The target is a YdhG-like domain-containing protein from Bacteroidota, and the sequence used here may be just one domain of it.

Target sequence: MLLRKAGKIEKLTEYLHMQLARHKDFDSFLDDLNPSERTICLFLKQLIQLNFPELTVTWGYGVPYFKGRKRIFFLYPASMPYSGIQEGVNLGFTRGYQLSNDHGLIQMGQRKEVGYFCLTHLANISSEQLLEILHEAILLDGIQ

The site is mostly helical. The target's E128, E132 and E136 form an acidic stripe, accompanied by H135 and the hydrophobic L131, L139, L140 and I143. Its N51 lies in another helix, and F52, S100 and D102 lie in nearby loops. The binder is a 112-residue nanobody, numbered sequentially along its chain rather than by an antibody scheme.

Starting design: EVQLVESGGGLVQAGGSLRLSCVASGIGANLNFAAWYRQPPGNERDWVATILRSRTYYADSVKGRFTVSRDNAKNTLYLQMNSLEPEDTATYYCWDFKNKIWGQGTLVTVSS

This is the structural model for those sequences.
């Protein structure tokens, strides 16, 4: 008798789905999102590219990574596997553990490196606070 | 139109101190996200220090000797430079991350 652990099979299936859903550009990435996720991701894309045009975009796991010296942050919608949220978009920081995080808005969970800043509604976003966090992440990437 | 004007540069002997100022003016001007850079004669512009609201960051070469601060009422960024060395000789520039502008620079010469 072959017994599958439902949790292991579901995780393996989700991992394979992430590998197969590899977007290579923002148009295809945004087209796959529901309207609320698309609105938030478009806002973040425009904010980041306007303020930090020196960053390049690379694609991994079907999501865009913004790269300076290394990959610094990425957009991770709620609909992606293991997002940990029911709605909105996680702004993920590849080295979230390095951020000051005095405000407590970067959620590390059980992760040792990656931290998430979750955005559910544009009206609740302080652009100045968001830009402060982005500037810190970029500065820390540049100095090592 | 935001403008930055640096001042406070001059000739100082090694071991001495100087305080540089960067005054921001114009609609929407503030120095919440700002930095100091320096350009030694004949060299590229090097990062010195950054202020992000209340947080400060320093290049290793100046850590412990230089302090960046800001006076919001005067819309002025400061760089306090202590224990100056001849290798600190450079034109010092203020950078505004928000408006993506430089000041004109102020020359610091440290003699031995």
């Amino acid at each position: 008798m072959l017994l599958r652990k439902a949790g292991k099979i579901e995780k393996l299936t989700e991992y394979l789905h992430m590998q197969l859903a590899r977007h290579k550009d923002f148009d295809s990435f945004l087209d796959d999102l529901n309207p609320s996720e698309r609105t938030i991701c478009l806002f973040l894309k425009q904010l980041i590219q306007l303020n930090f045009p020196e960053l390049t975009v690379t694609w991994g796991y079907g999501v865009p990574y913004f790269k300076g010296r290394k990959r610094i942050f990425f957009l991770y919608p709620a609909s992606m596997p293991y997002s940990g949220i029911q709605e909105g978009v996680n702004l993920g920081f590849t080295r979230g553990y390095q951020l000051s995080n005095d405000h407590g808005l970067i959620q590390m969970g059980q992760r040792k490196e990656v931290g998430y800043f979750c955005l559910t509604h544009l009206a609740n976003i302080s652009s100045e606070q968001l830009l402060e966090i982005l500037h810190e992440a970029i500065l820390l990437d540049g100095i090592q | 139109e935001v403008q930055l004007v640096e001042s406070g540069g001059g000739l100082v002997q090694a071991g001495g101190s100087l305080r540089l100022s960067c005054v921001a003016s114009g609609i929407g001007a503030n120095l919440n996200f700002a930095a100091w850079y320096r350009q030694p004669p004949g060299n590229e512009r090097d990062w010195v220090a950054t202020i992000l609201r209340s947080r400060t960051y320093y290049a290793d070469s100046v850590k412990g000797r230089f302090t960046v601060s800001r006076d919001n009422a005067k819309n002025t960024l400061y760089l306090q430079m202590n224990s100056l060395e001849p290798e600190d000789t450079a034109t010092y520039y203020c950078w505004d991350f928000k408006n993506k502008i430089w000041g004109q620079g102020t020359l610091v010469t440290v003699s031995s």

Every structure and every effect on binding described here is a model's prediction, presumably a reasonable guess but never a measurement.

Trial 1 makes the mutation F33L in the binder's CDR1, where the phenylalanine lies against the target's E128, L131, E132 and H135. Predicted affinity is essentially unchanged, and the starting design is kept. The leucine reaches only H135, and the nanobody shifts on the target. Its S54 gains a hydrogen bond to target D102, K98 a salt bridge to target E128, and Y57 a contact with target L140. Meanwhile its L52 leaves H135, R53 stops lying against E132, and R55 loses a hydrogen bond to target S100. These gains and losses may roughly cancel.

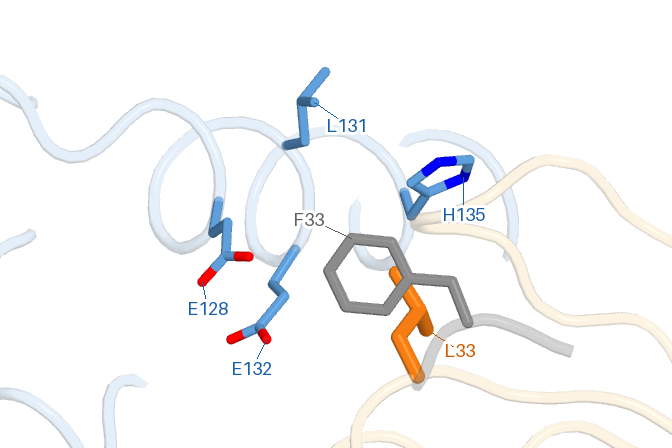
F33L near the target's E128, L131, E132 and H135, with the old side chain in gray, the new one in orange and target residues in blue. Only one of the repeated predictions is pictured each time, with dashes for its possible hydrogen bonds; some don't hold up in repeat predictions, and the text doesn't count them.

Trial 2 tries Y57R in CDR2. The binder's tyrosine hydrogen-bonds to the target's E136 and rests against both that residue and L139. Predicted affinity falls sharply, and the model cannot place the variant with confidence. Arginine might seem a natural partner for a glutamate, but it is flexible and probably a poor substitute for a flat ring beside a leucine.

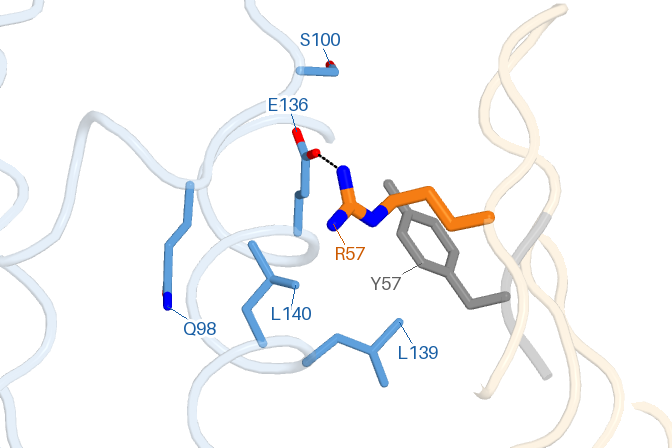
Y57R with the target's Q98, S100, E136, L139 and L140.

Trial 3 turns to CDR3 with F97W, enlarging a ring that touches the target's H135. The variant underperforms in silico. Tryptophan touches the same histidine and gains no other partner, so the contacts do not explain the loss, though the extra bulk may be awkward to accommodate.

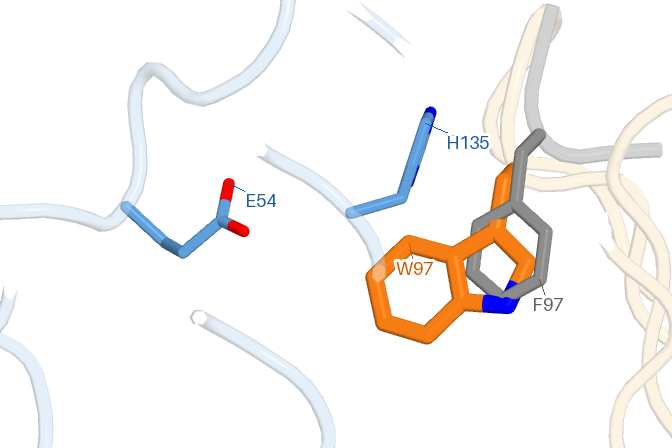
F97W beside the target's E54 and H135.

Trial 4 makes Y57F, removing the hydroxyl from the binder tyrosine that contacts target E136 and L139. This is predicted to diminish binding greatly, and no reliable pose emerges. Since the ring is retained, the result suggests that the hydroxyl's hydrogen bond to E136 is an important anchor.

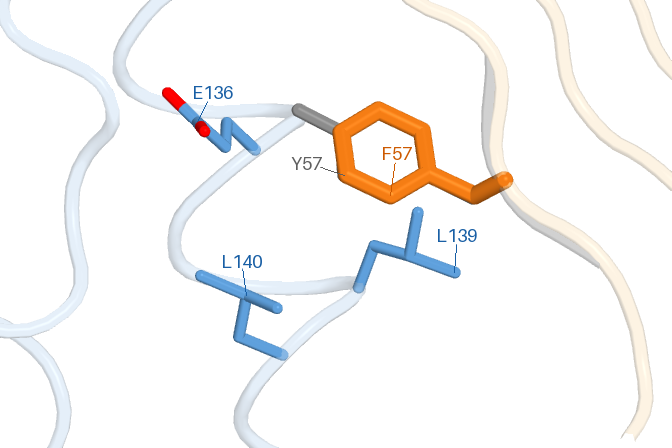
Y57F laid onto the earlier design's pose, with the target's E136, L139 and L140.

In trial 5, Y57W puts a larger aromatic in place of that same tyrosine, with its hydrogen bond to target E136 and its contact with L139. The mutation is computed to be highly unfavorable, leaving the binder's position uncertain. Tryptophan can donate a hydrogen bond, but from a different point on a wider ring, and it likely cannot reach the glutamate while fitting against the helix.

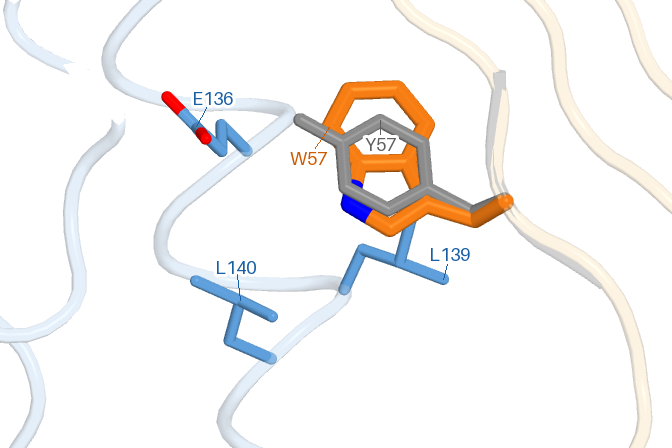
Y57W superimposed on the earlier pose, next to the target's E136, L139 and L140.

Trial 6 tests K100Q in CDR3. The binder's lysine lies against the target's N51 and hydrogen-bonds to its backbone. Predicted affinity drops steeply, and the model finds no convincing complex. Glutamine is also a donor, but it is shorter and neutral, so lysine's reach or charge may be needed to hold a backbone carbonyl here.

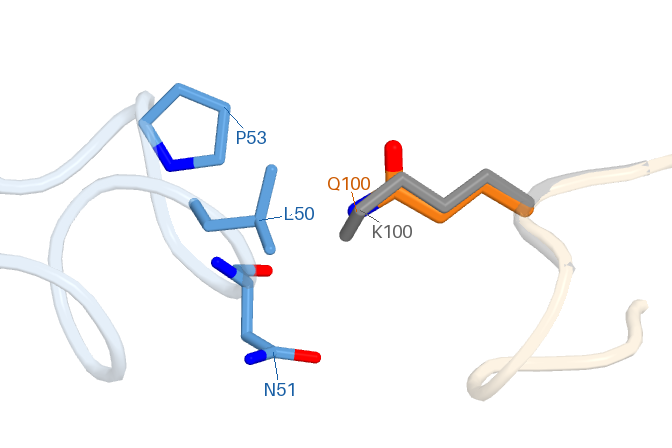
K100Q placed on the earlier design's pose, with the target's L50, N51 and P53.

Trial 7, K100Y, offers an aromatic replacement for the lysine that holds the backbone of target N51. The variant underperforms badly in silico and has no dependable pose. Tyrosine has length and a hydroxyl, but is rigid and uncharged. Together with the glutamine result, this points to a preference for a long, flexible, positive side chain.

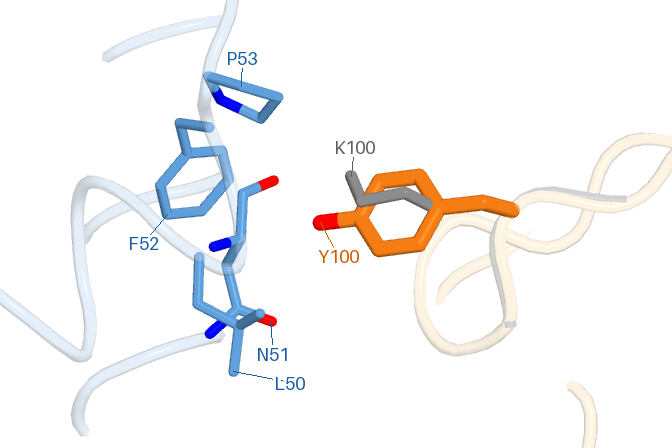
K100Y overlaid on the earlier pose, near the target's L50, N51, F52 and P53.

Trial 8 makes R53Y in CDR2, where the arginine forms salt bridges with the target's E128 and E132 and lies along the latter. The mutation is predicted to diminish binding severely, and the variant cannot be positioned with any certainty. The likely cause is the loss of a positive charge facing the acidic stripe.

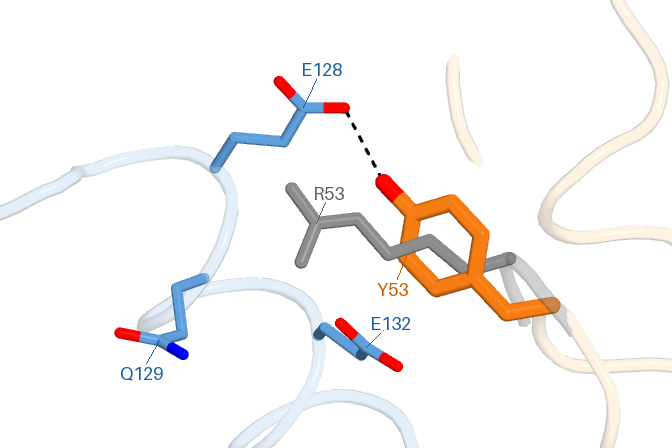
R53Y with the target's E128, Q129 and E132.

Trial 9 introduces F97L, exchanging the CDR3 ring that touches target H135 for a smaller aliphatic side chain. Predicted affinity rises, and this variant becomes the best design so far, with L97 carried forward. Leucine keeps the H135 contact, so the gain is not explained by a new partner. With leucine ahead of phenylalanine and tryptophan behind it, a compact side chain seems to fit this spot more comfortably.

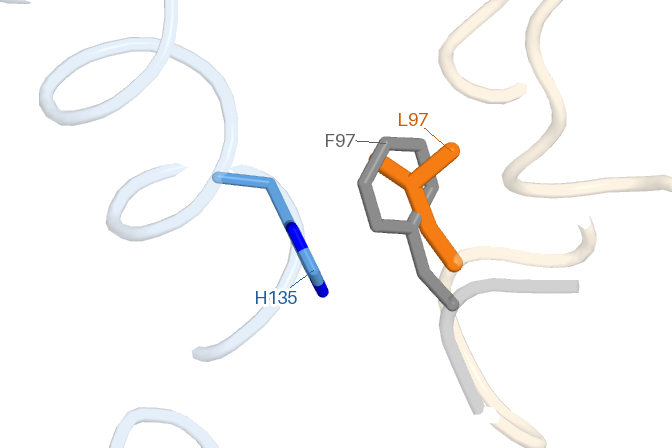
F97L beside the target's H135.

Trial 10 adds L52W to that design. This CDR2 leucine sits against the target's H135 and E136. The mutation is computed to be strongly unfavorable, and the model no longer settles on a binding mode. Leucine probably fits closely against the helix, leaving too little room for an indole.

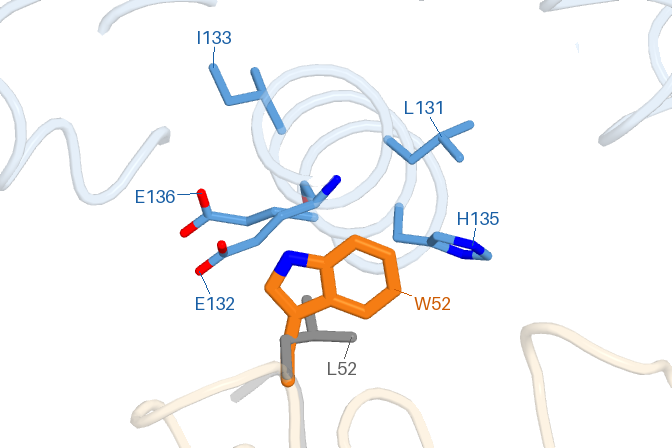
L52W laid onto the earlier design's pose, with the target's L131, E132, I133, H135 and E136.

Trial 11, L52F, tries a smaller aromatic in place of the binder leucine that meets target H135 and E136. Predicted affinity falls a long way, again without a trustworthy pose. Hydrophobicity alone is evidently not enough, and the position seems to depend on leucine's size and branched shape.

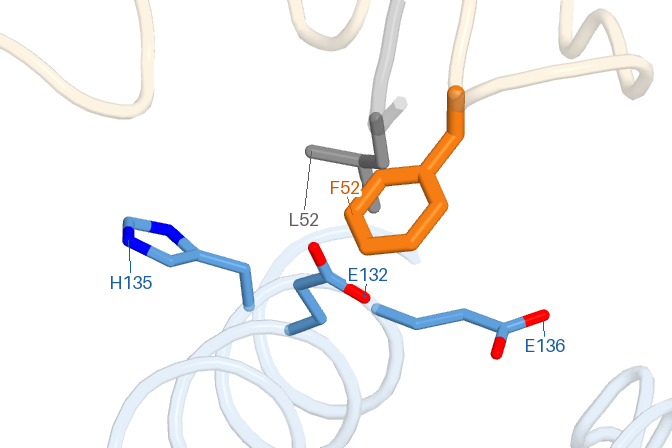
L52F near the target's E132, H135 and E136.

Trial 12 makes F33M, replacing the CDR1 ring that spans target E128, L131, E132 and H135. The modelled interface improves, and the design carrying both M33 and L97 becomes the best design so far. Methionine keeps contact with L131, E132 and H135 but not E128, and the binder's R53 also gives up its salt bridge to E128. The gain therefore does not come from more contacts at this position. A slender, flexible chain may follow the helix better than a ring while retaining reach that leucine lacked, although leucine was tested before L97 was present.

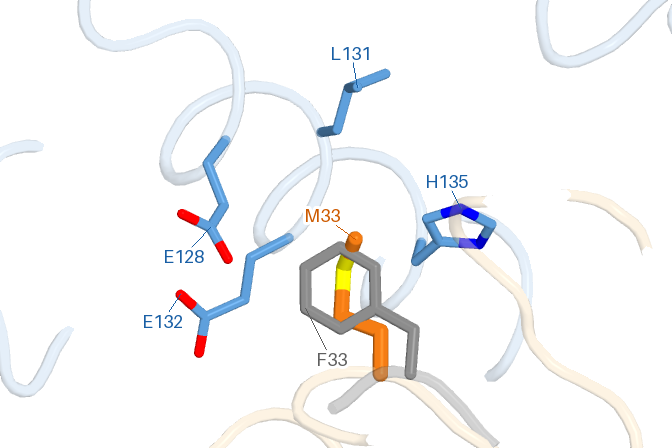
F33M with the target's E128, L131, E132 and H135.

Trial 13 makes T50S, taking a methyl group from the CDR2 threonine that touches the target's L139. The modelled interface deteriorates substantially. Serine only grazes L139, and the effect spreads: the binder's M33 loses target L131, and its L52 loses target H135. The methyl group probably fills a small hydrophobic gap and helps seat the neighboring side chains on the helix.

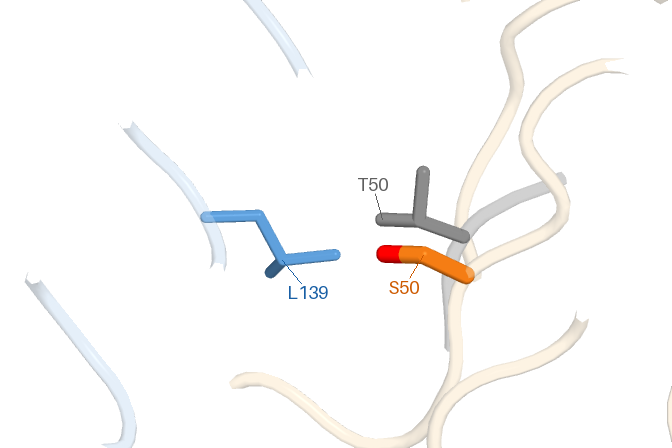
T50S next to the target's L139.

Trial 14 tests Y57Q. In the best design so far, the tyrosine hydrogen-bonds to target E136 and lies against E136, L139 and also L140. The variant underperforms by a wide margin in silico, and its placement is unresolved. Glutamine could in principle bond to the glutamate, but it lacks a ring to hold the donor steady and cover the leucines.

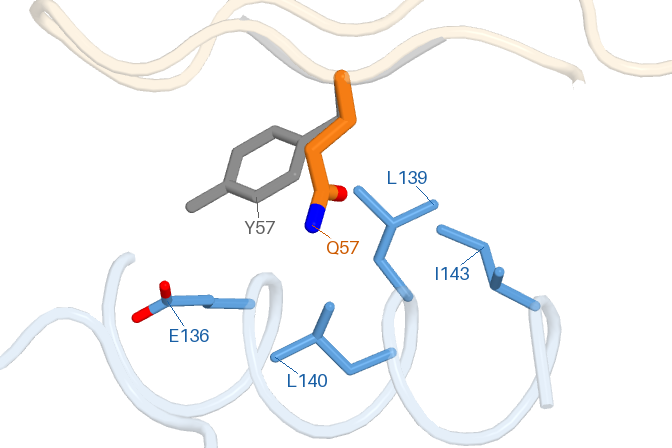
Y57Q superimposed on the earlier pose, with the target's E136, L139, L140 and I143.

Trial 15 puts proline into CDR2 with L52P, at the leucine that contacts target H135 and E136. Binding is predicted to be much weaker, and no credible pose is found. Proline has less reach and constrains the backbone, so it may both leave a gap and distort the loop.

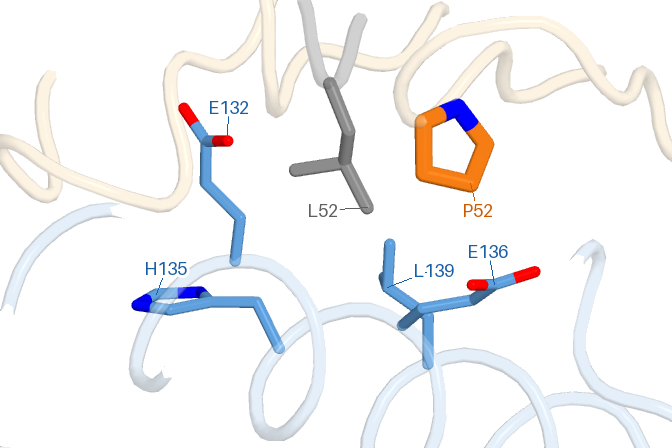
L52P with the target's E132, H135, E136 and L139.

Trial 16 makes Y57H, changing the tyrosine that bonds to target E136 and touches L139 and L140. Predicted affinity falls, though less than with the other replacements here, and the mutation is not kept. Histidine preserves the hydrogen bond and the contacts with E136 and L139, but misses L140, and the binder's K100 no longer lies against target N51. A compact ring with a suitably placed donor appears to do part of tyrosine's job, while falling short in reach.

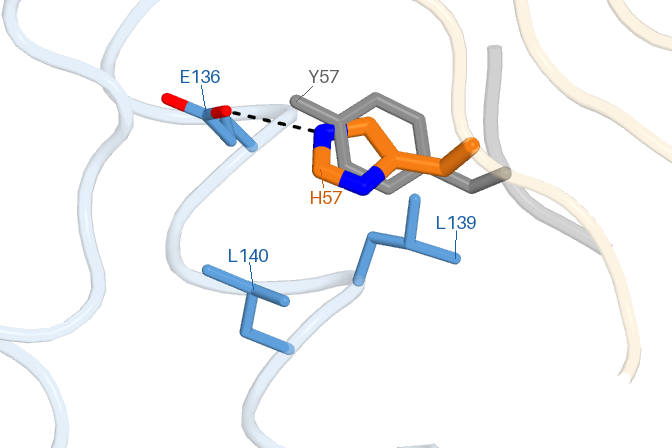
Y57H beside the target's E136, L139 and L140.

The best design overall is the one from trial 12, carrying F33M and F97L. It far outperforms the starting design in silico, and its predicted interface is of moderate confidence.

Final design: EVQLVESGGGLVQAGGSLRLSCVASGIGANLNMAAWYRQPPGNERDWVATILRSRTYYADSVKGRFTVSRDNAKNTLYLQMNSLEPEDTATYYCWDLKNKIWGQGTLVTVSS

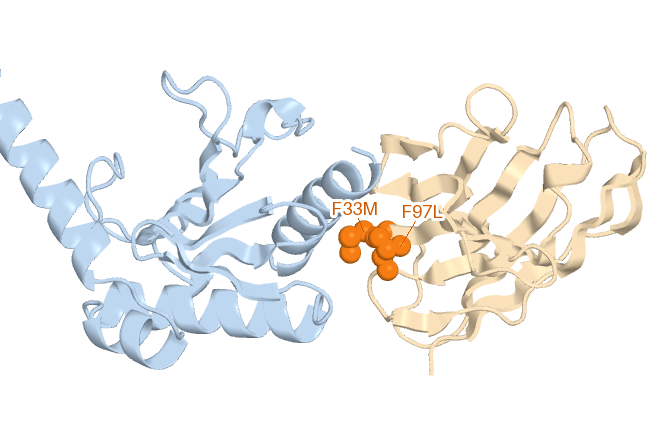
The whole final complex, with the target in pale blue, the binder in pale orange and the side chains changed by F33M and F97L as orange spheres.

For this target, the predictions favor a close fit along the helix from E128 to I143, supported by well-placed polar anchors. Binder position 57 does best with tyrosine, whose hydroxyl bonds to target E136 while its ring covers L139 and L140. Position 53 favors arginine, paired with target E132, and position 100 favors lysine, reaching the backbone of target N51. Around target H135, the preference is for non-aromatic hydrophobic side chains: methionine at binder position 33 and leucine at 52 and 97. At position 50, threonine's methyl group appears to be needed against target L139.

Other binder residues contribute in the final model but were never varied. N32 hydrogen-bonds to target E128, framework W47 covers target L139 and I143, and R55 bonds to target S100 and pairs with D102, E132 and E136.

The predictions argue against aromatic bulk at binder positions 52 and 97, proline at 52, trimming T50, and neutral replacements for R53 or K100. They also disfavor every tested substitute for Y57, including the positively charged arginine, which suggests that even on this acidic surface, charge does not make up for shape.